# Reading an antibody interface, replacement by replacement

The target is a nonstructural protein, or possibly one domain of it.

Target sequence: MRIPQPVEFTVADLIAHLATLPQDAKVGVRGGFGGFRPLDEIAPIELVTLYGEDETDRLTLATADPIAQKWMAQESRAGEPFTAIILD

Starting antibody Fv, numbered sequentially along each chain: VH: EVQLLESGGGLVQPGGSLRLSCAASGFQFNLNRMSWVRQAPGKGLEWVSTIVSLGTRSYDAESVKGRFTISRDNSKNTLYLQMNSLRAEDTAVYYCAKVARIYLLYGTIYYFDPWGQGTLVTVSS VL: QSALTQPRSVSGSPGQSVTISCTGTRSDVGLLDSASWYQQHPGKAPKVIIYDVSRRASGVPDRFSGSKSGNTASLTISGLQAEDEADYYCSATSRERSLFGGGTKVTVL

Here is the predicted structure of the unmutated complex.
Amino acid sequence: MRIPQPVEFTVADLIAHLATLPQDAKVGVRGGFGGFRPLDEIAPIELVTLYGEDETDRLTLATADPIAQKWMAQESRAGEPFTAIILD
Amino acid sequence: EVQLLESGGGLVQPGGSLRLSCAASGFQFNLNRMSWVRQAPGKGLEWVSTIVSLGTRSYDAESVKGRFTISRDNSKNTLYLQMNSLRAEDTAVYYCAKVARIYLLYGTIYYFDPWGQGTLVTVSS
Amino acid sequence: QSALTQPRSVSGSPGQSVTISCTGTRSDVGLLDSASWYQQHPGKAPKVIIYDVSRRASGVPDRFSGSKSGNTASLTISGLQAEDEADYYCSATSRERSLFGGGTKVTVL
Repeated sequence: MRIPQPVEFTVADLIAHLATLPQDAKVGVRGGFGGFRPLDEIAPIELVTLYGEDETDRLTLATADPIAQKWMAQESRAGEPFTAIILD
Repeated sequence: EVQLLESGGGLVQPGGSLRLSCAASGFQFNLNRMSWVRQAPGKGLEWVSTIVSLGTRSYDAESVKGRFTISRDNSKNTLYLQMNSLRAEDTAVYYCAKVARIYLLYGTIYYFDPWGQGTLVTVSS
Repeated sequence: QSALTQPRSVSGSPGQSVTISCTGTRSDVGLLDSASWYQQHPGKAPKVIIYDVSRRASGVPDRFSGSKSGNTASLTISGLQAEDEADYYCSATSRERSLFGGGTKVTVL
């Protein structure tokens, strides 16, 4: 699956968007089965972009964890690690 | 440098109530799940309860469900355990623990690191 | 009746290896895929030594190793030293709950 350029959307950008919404609105996230759940956690994570054989082909974002990267890397190349915030 | 300091333990009669506190420092408390784990004298570790980072959801061991309530105040960096309807078998050292987490592609790893030093709760006539 | 089963005790002489098993029930299939291990000296709080089956926590010597086969996680202490005498607990923690084994006392002879 292709991922749009998500690297430039920041916490500051999110704050700016959220400031335009009703401030008493509840916050939820989509669940894995078509349902919804409350936002439970905000967490920092180190990510990399995975690329296909063509360096313009961004496949996905993945954990930068070295052990996980070993078994994921056979058909893709990891970019440089960066810090992101996960809403979970 | 991360510190977890439990307080509020003591002697209480069966059927009584007690509230434990855990003061946290050295990390961003609001970004971390927190748990209570207990250990009866001479016995093993038993998970009691876990609360998610934002305090919106909690999970309890069956042995305490309906009697114990975990909560947190992220503005005070403090975790709580309200214990009601106490029984002799609730006698234990109660540890506060930070739930460490690693997000992987196909799942999340959870483990307890670090632990506080514990506070003793004795339920006895 | 515990969901995670450990031997009550194991012992070894200095320099030897000991292995502690942790076996889940069938309802816990896959739960030990992220097993963690905790060391507790008498009168002290527990301290994580292994997480995610085989990853050593910071400051833990490489003589501690973890592995898994089927529904059994194992902690191996090689080159046993006097300070390794402690209680050891395996644990399986998910998003919604956590389980501990009954604990294993390691005695250094």

All structures and binding outcomes here are computed predictions, and none comes from an assay.

## 1. Heavy R57K + heavy Y103G

This candidate ranks far worse than the starting design, our first template, and cannot be placed reliably on the target. In the template, heavy R57 rests on target P38 and forms a salt bridge with D40, while heavy Y103 covers target A43 and I45 and hydrogen-bonds to D88. Lysine keeps the charge, but glycine removes the whole ring, so the second replacement is the likelier cause.

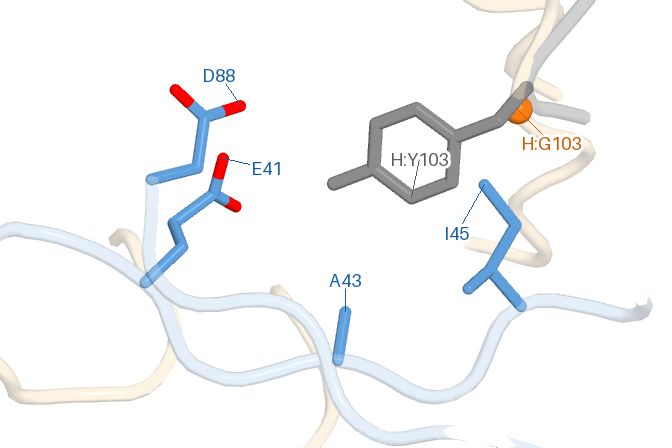
Heavy Y103G near target E41, A43, I45 and D88, with the old side chain gray, the new one orange and target residues blue. Each close-up shows one of several predicted models, with close polar atoms joined by dashes; some don't hold up in repeat predictions, and the text doesn't count them.

## 2. Heavy T56Y + light R55F

Predicted binding is about unchanged, and the template stays. Heavy T56 hydrogen-bonds to target D40 and the L39 backbone, whereas tyrosine finds no lasting partner. Light R55 only grazes target D65, and phenylalanine instead lies against I67. A hydrophobic gain may offset a polar loss.

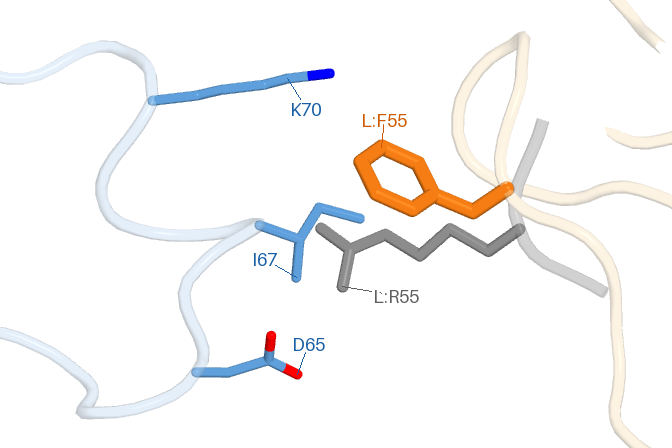
Light R55F with target D65, I67 and K70.

## 3. Heavy S53D + light R55L

The pair is inferior by the score, with no dependable pose. Heavy S53 hydrogen-bonds to target E41, so aspartate would bring a negative charge beside another. That repulsion seems a better explanation than losing the faint contact of light R55.

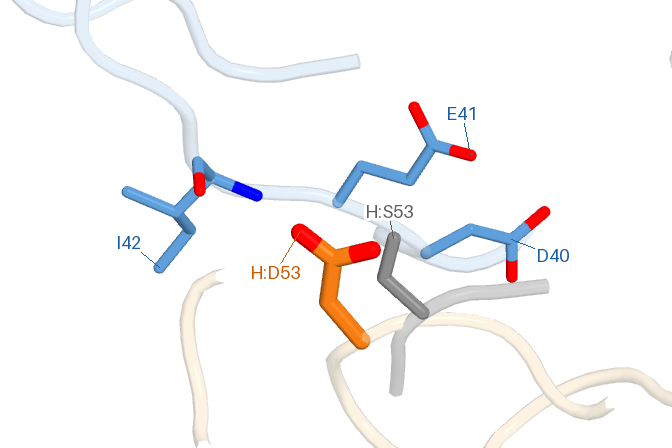
Heavy S53D with target D40, E41 and I42.

## 4. Heavy S53P + heavy Y103H + heavy L105W

Much weaker binding is predicted, and the docking is uncertain. Proline removes the hydroxyl that heavy S53 offers target E41 and constrains the backbone. Histidine may not span target I45 and D88 as heavy Y103 does, and tryptophan adds bulk where heavy L105 has no regular contact. Any of these could be responsible.

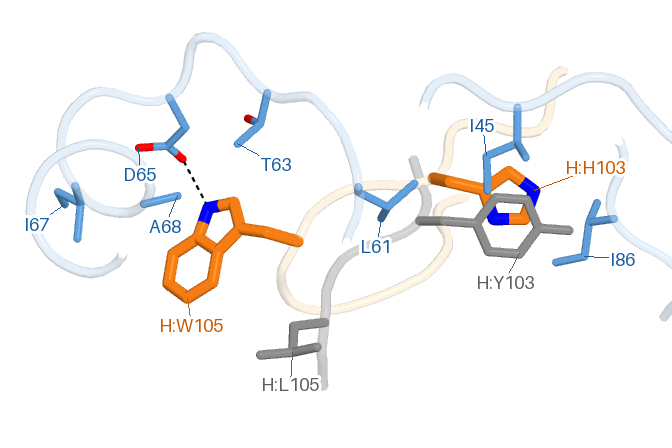
Heavy Y103H + heavy L105W with target I45, L61, D65, I67 and I86.

## 5. Heavy R57Y + heavy R101K + heavy Y106M

This combination ranks worse and yields no trustworthy complex. Heavy R57 and R101 form salt bridges with target D40 and E41, respectively. Tyrosine cannot make the first, and lysine changes the reach of the second, which may explain the decline. Heavy Y106 has no persistent contact to lose.

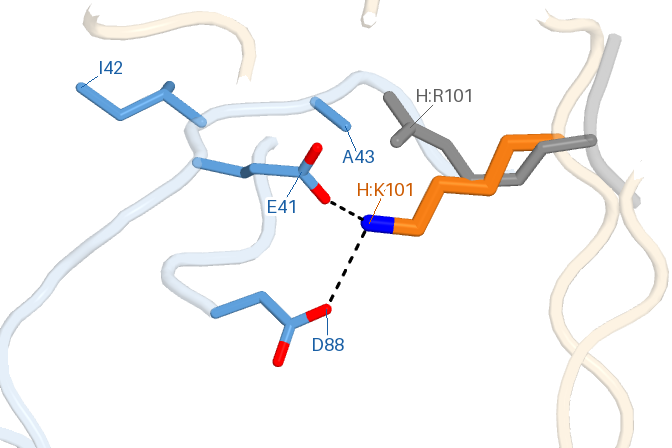
Heavy R101K with target E41, I42, A43 and D88.

## 6. Heavy L31Y + heavy S53G

The candidate is predicted to bind more tightly and becomes the template. Leucine at heavy 31, in CDR-H1, touches target I42 and P44, while tyrosine lies over A43 and P44. In CDR-H2, heavy G53 gives up the serine's side-chain bond to target E41 and uses its backbone to hydrogen-bond with E41 and the D40 backbone.

Salt bridges appear from heavy R33 to target D40 and from light R95 to target D88. Meanwhile, heavy R101 loses its bridge to target E41, and heavy T56 its bond to target L39. The ring and the glycine plausibly reseat the loops along the target strand, though their shares cannot be separated.

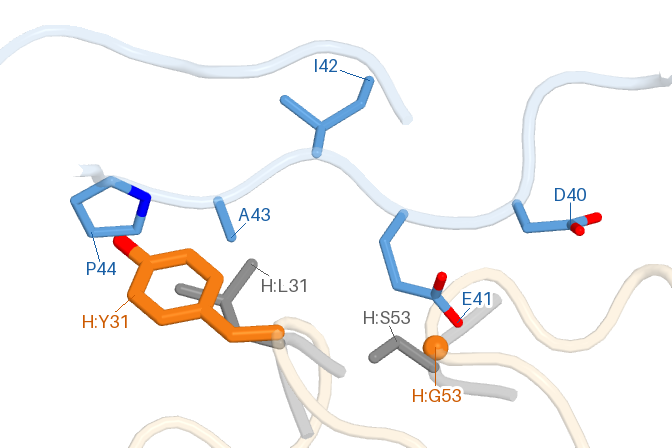
Heavy L31Y + heavy S53G with target D40, E41, I42, A43 and P44.

## 7. Heavy V52T + heavy Y110R + light A57P

Superior by the score, this candidate is the next template. Threonine at heavy 52 sits against target D40 as valine does, but offers a more polar surface to the carboxylate. Heavy R110 brings positive charge just within reach of target D88, where tyrosine has no stable contact. Light 57 stays clear of the target in both forms.

Nearby, heavy T56 regains its bond to the target L39 backbone, and heavy L54 gains contact with target E41. A better-seated CDR-H2 may contribute.

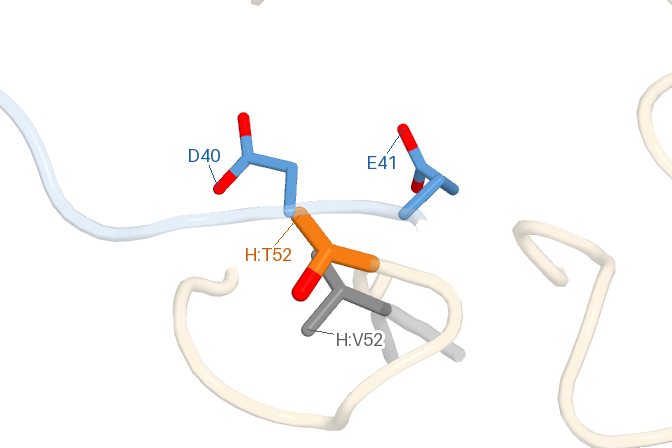
Heavy V52T with target D40 and E41.

## 8. Heavy Y31I + heavy Y103K

The ranking is far worse, and no pose is credible. Two rings disappear together: heavy Y31 from target A43 and P44, and heavy Y103 from target I45 and I86. Lysine could in principle pair with target D88, but charge apparently cannot make up for the lost aromatic surfaces.

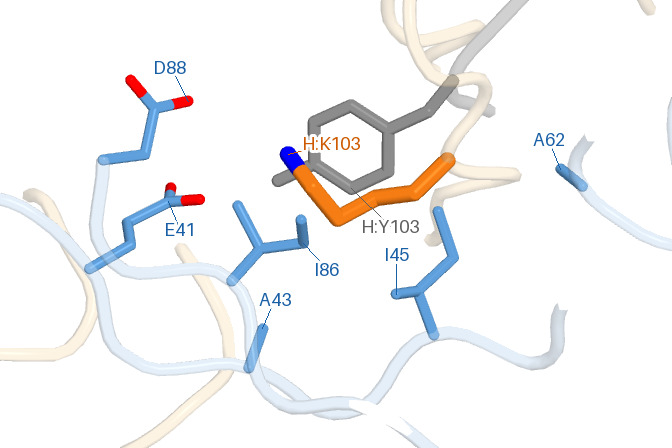
Heavy Y103K with target A43, I45, I86 and D88.

## 9. Heavy R33H + heavy T52N

These replacements are predicted to bind far more weakly. Heavy R33 bridges both target D40 and E41, which the shorter, mostly neutral histidine scarcely reaches. Heavy N52 adds hydrogen bonds to target D40, yet the backbone bonds from heavy G53 and L54 to that residue vanish. New side-chain bonds seem a poor exchange for backbone pairing and a double salt bridge.

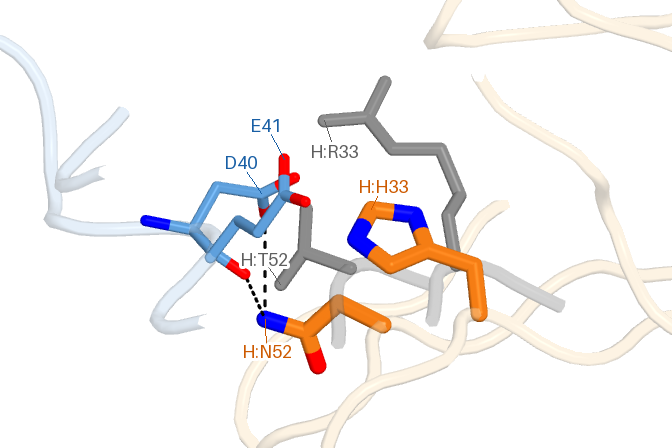
Heavy R33H + heavy T52N with target D40 and E41.

## 10. Heavy L54N + heavy R101Y

By the score, the candidate is greatly inferior. Heavy L54 lies along target L39 through I42 and pairs with the D40 backbone, whereas asparagine merely brushes I42. Tyrosine at heavy 101 touches target A43 in place of E41. Heavy G53 loses its backbone bonds too, suggesting that the leucine's nonpolar bulk helps hold the loop in place.

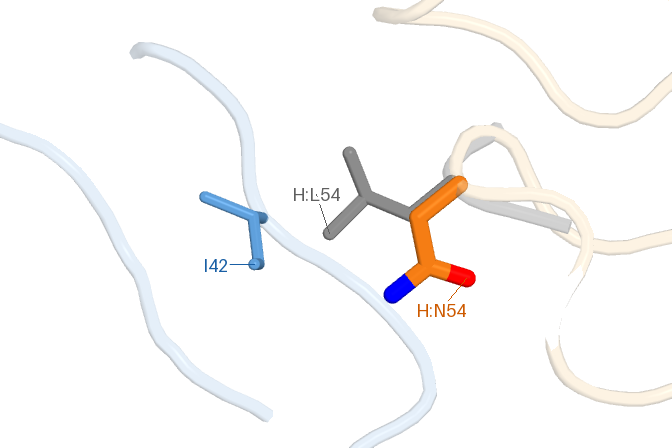
Heavy L54N with target I42, the old binder laid onto the new pose.

## 11. Heavy Y31L + light L32F + light R55K

Predicted binding is much weaker. Leucine at heavy 31 touches target I42 instead of A43 and P44. Light K55 loses the arginine's contact with target P66, and neither residue at light 32 engages the target. Heavy G53's backbone bonds and the bridge from heavy R33 to target D40 also go. Several gains of candidate 6 are thus undone, which points toward the missing tyrosine.

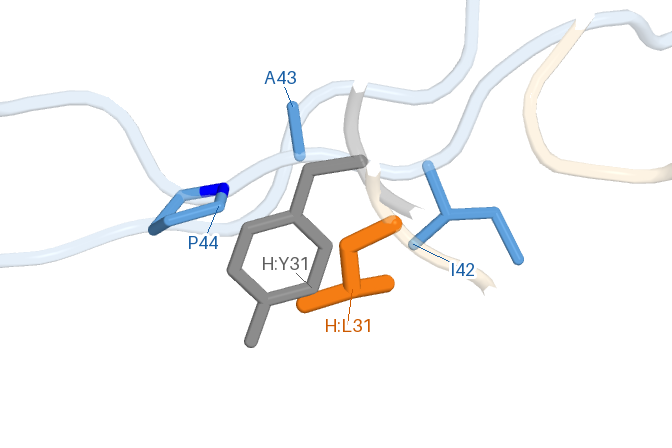
Heavy Y31L with target I42, A43 and P44.

## 12. Heavy Y59F + heavy Y106G

This pair ranks better and is carried forward as the template. Heavy Y59 has only a marginal contact with target D40, and phenylalanine has none that lasts. Heavy 106 holds no contact before or after, and heavy T56 even loses its bond to target D40. The contacts do not explain the improvement.

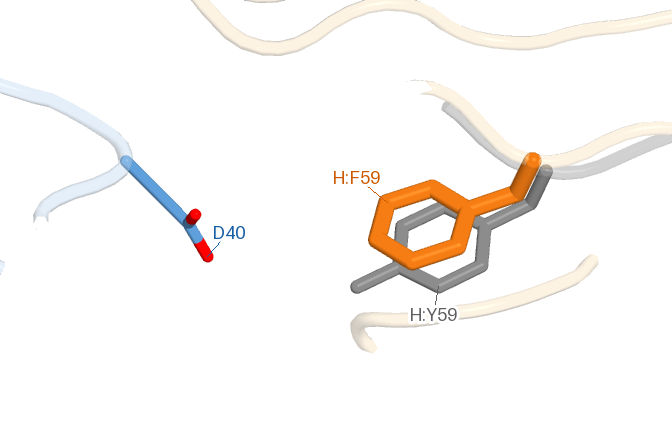
Heavy Y59F with target D40.

## 13. Heavy G53Y + heavy L104Y + heavy L105I

The candidate ranks far below the template, with no reliable placement. Tyrosine at heavy 53 probably crowds the close backbone approach to target D40 and E41. In CDR-H3, heavy L104 rests against target D65, while heavy L105 touches target L61 and bonds through its backbone to D65. Changing both shapes could disturb this patch as well.

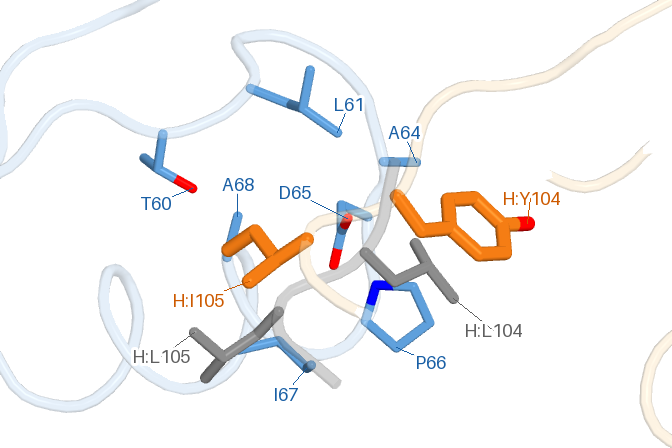
Heavy L104Y + heavy L105I with target L61, A64, D65, P66 and I67.

## 14. Heavy T52V + heavy L104T

Weaker binding is predicted. Valine still meets target D40, but heavy L54's contact with target E41 and heavy T56's bond to target L39 disappear. This mirrors candidate 7 and suggests that threonine at heavy 52 supports its neighbors. At heavy 104, the shorter threonine hardly reaches target D65, which may add to the cost.

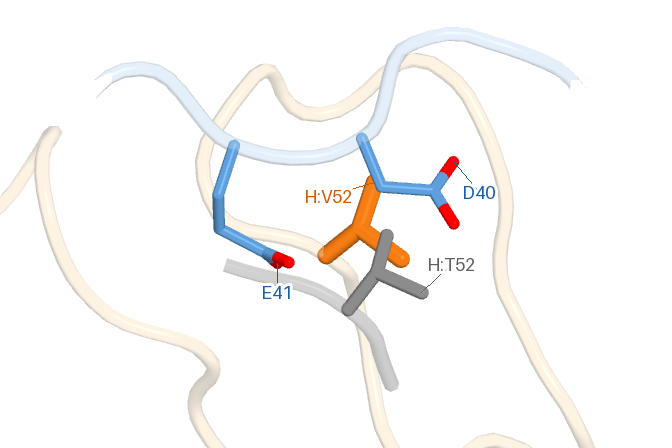
Heavy T52V with target D40 and E41.

## 15. Heavy T52N + heavy L104R + light R95Y

The result is far inferior by the score. Heavy N52 hydrogen-bonds to target D40, and heavy R104 turns a packing contact with target D65 into a salt bridge. Light Y95 also bonds to target D40, but forfeits the arginine's bridges to D40 and D88. Those bridges may be worth more than relief from the like charge of target R37. Heavy L54 and T56 again lose contacts when threonine leaves heavy 52.

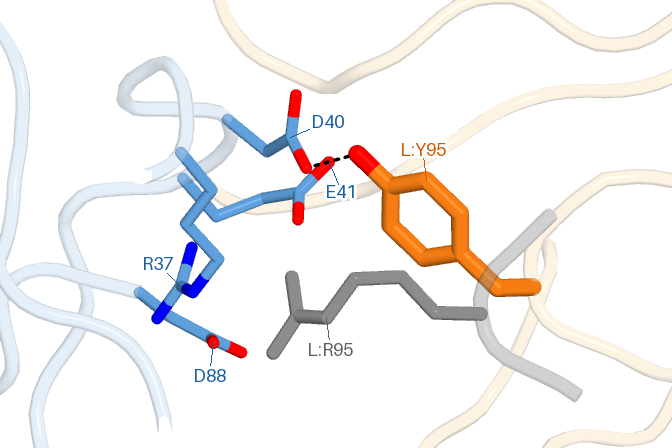
Light R95Y with target R37, D40, E41 and D88.

## 16. Heavy Y31L + heavy G53S

Reversing the replacements of candidate 6 ranks far worse. Heavy S53 keeps both backbone bonds and adds a side-chain bond to target E41, but heavy L31 only skims target I42 and P44. Heavy R110 also loses the salt bridge it makes to target D88 in the template. Since serine preserves the local bonding, the missing ring is the likelier cause, as in candidate 11.

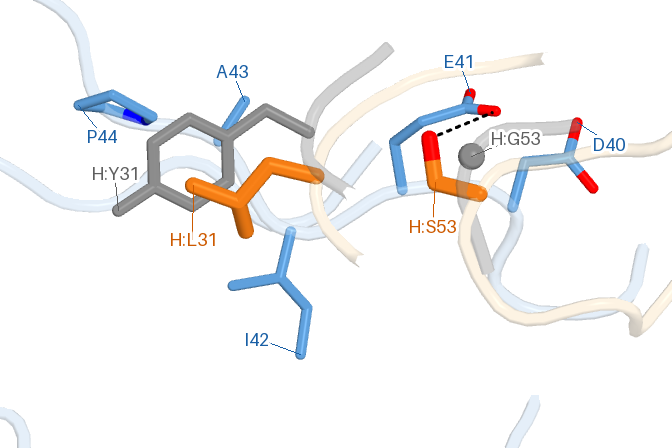
Heavy Y31L + heavy G53S with target D40, E41, I42, A43 and P44.

## What the predictions favor

The best design is candidate 12, which ranks far better than the start and has a confidently predicted interface. It carries heavy L31Y + V52T + S53G + Y59F + Y106G + Y110R, together with light A57P.

Final sequence: VH: EVQLLESGGGLVQPGGSLRLSCAASGFQFNYNRMSWVRQAPGKGLEWVSTITGLGTRSFDAESVKGRFTISRDNSKNTLYLQMNSLRAEDTAVYYCAKVARIYLLGGTIRYFDPWGQGTLVTVSS VL: QSALTQPRSVSGSPGQSVTISCTGTRSDVGLLDSASWYQQHPGKAPKVIIYDVSRRPSGVPDRFSGSKSGNTASLTISGLQAEDEADYYCSATSRERSLFGGGTKVTVL

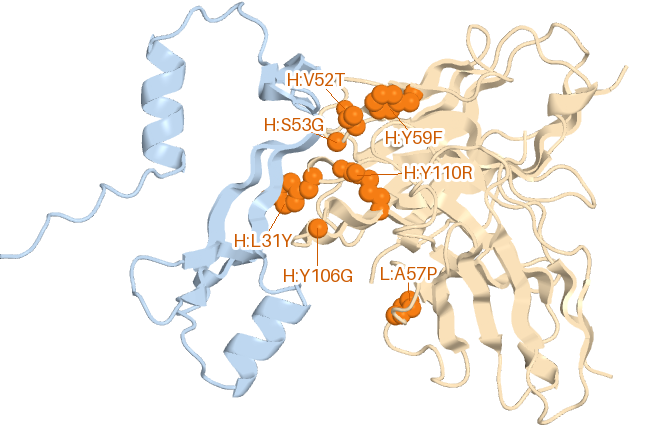
The whole final complex, with the target pale blue, the binder pale orange and side chains that differ from the start as orange spheres.

Every candidate combines replacements, so preferences at single positions remain inferences. The predictions favor a close fit of CDR-H2 along target L39 through I42, with threonine at heavy 52, glycine at heavy 53 and leucine at heavy 54 supporting backbone pairing to target D40.

The acidic target residues D40, E41 and D88 suit arginines, supplied by heavy R33, R57 and R110 and light R95. The nonpolar patches suit tyrosines: heavy Y31 over target A43 and P44, and heavy Y103 over target I45 and I86, with a hydrogen bond to D88. Leucines at heavy 104 and 105 fit around target L61 and D65.

The predictions argue against removing either tyrosine ring, putting aspartate, proline or a bulky residue at heavy 53, or trading backbone pairing and double salt bridges for scattered side-chain hydrogen bonds.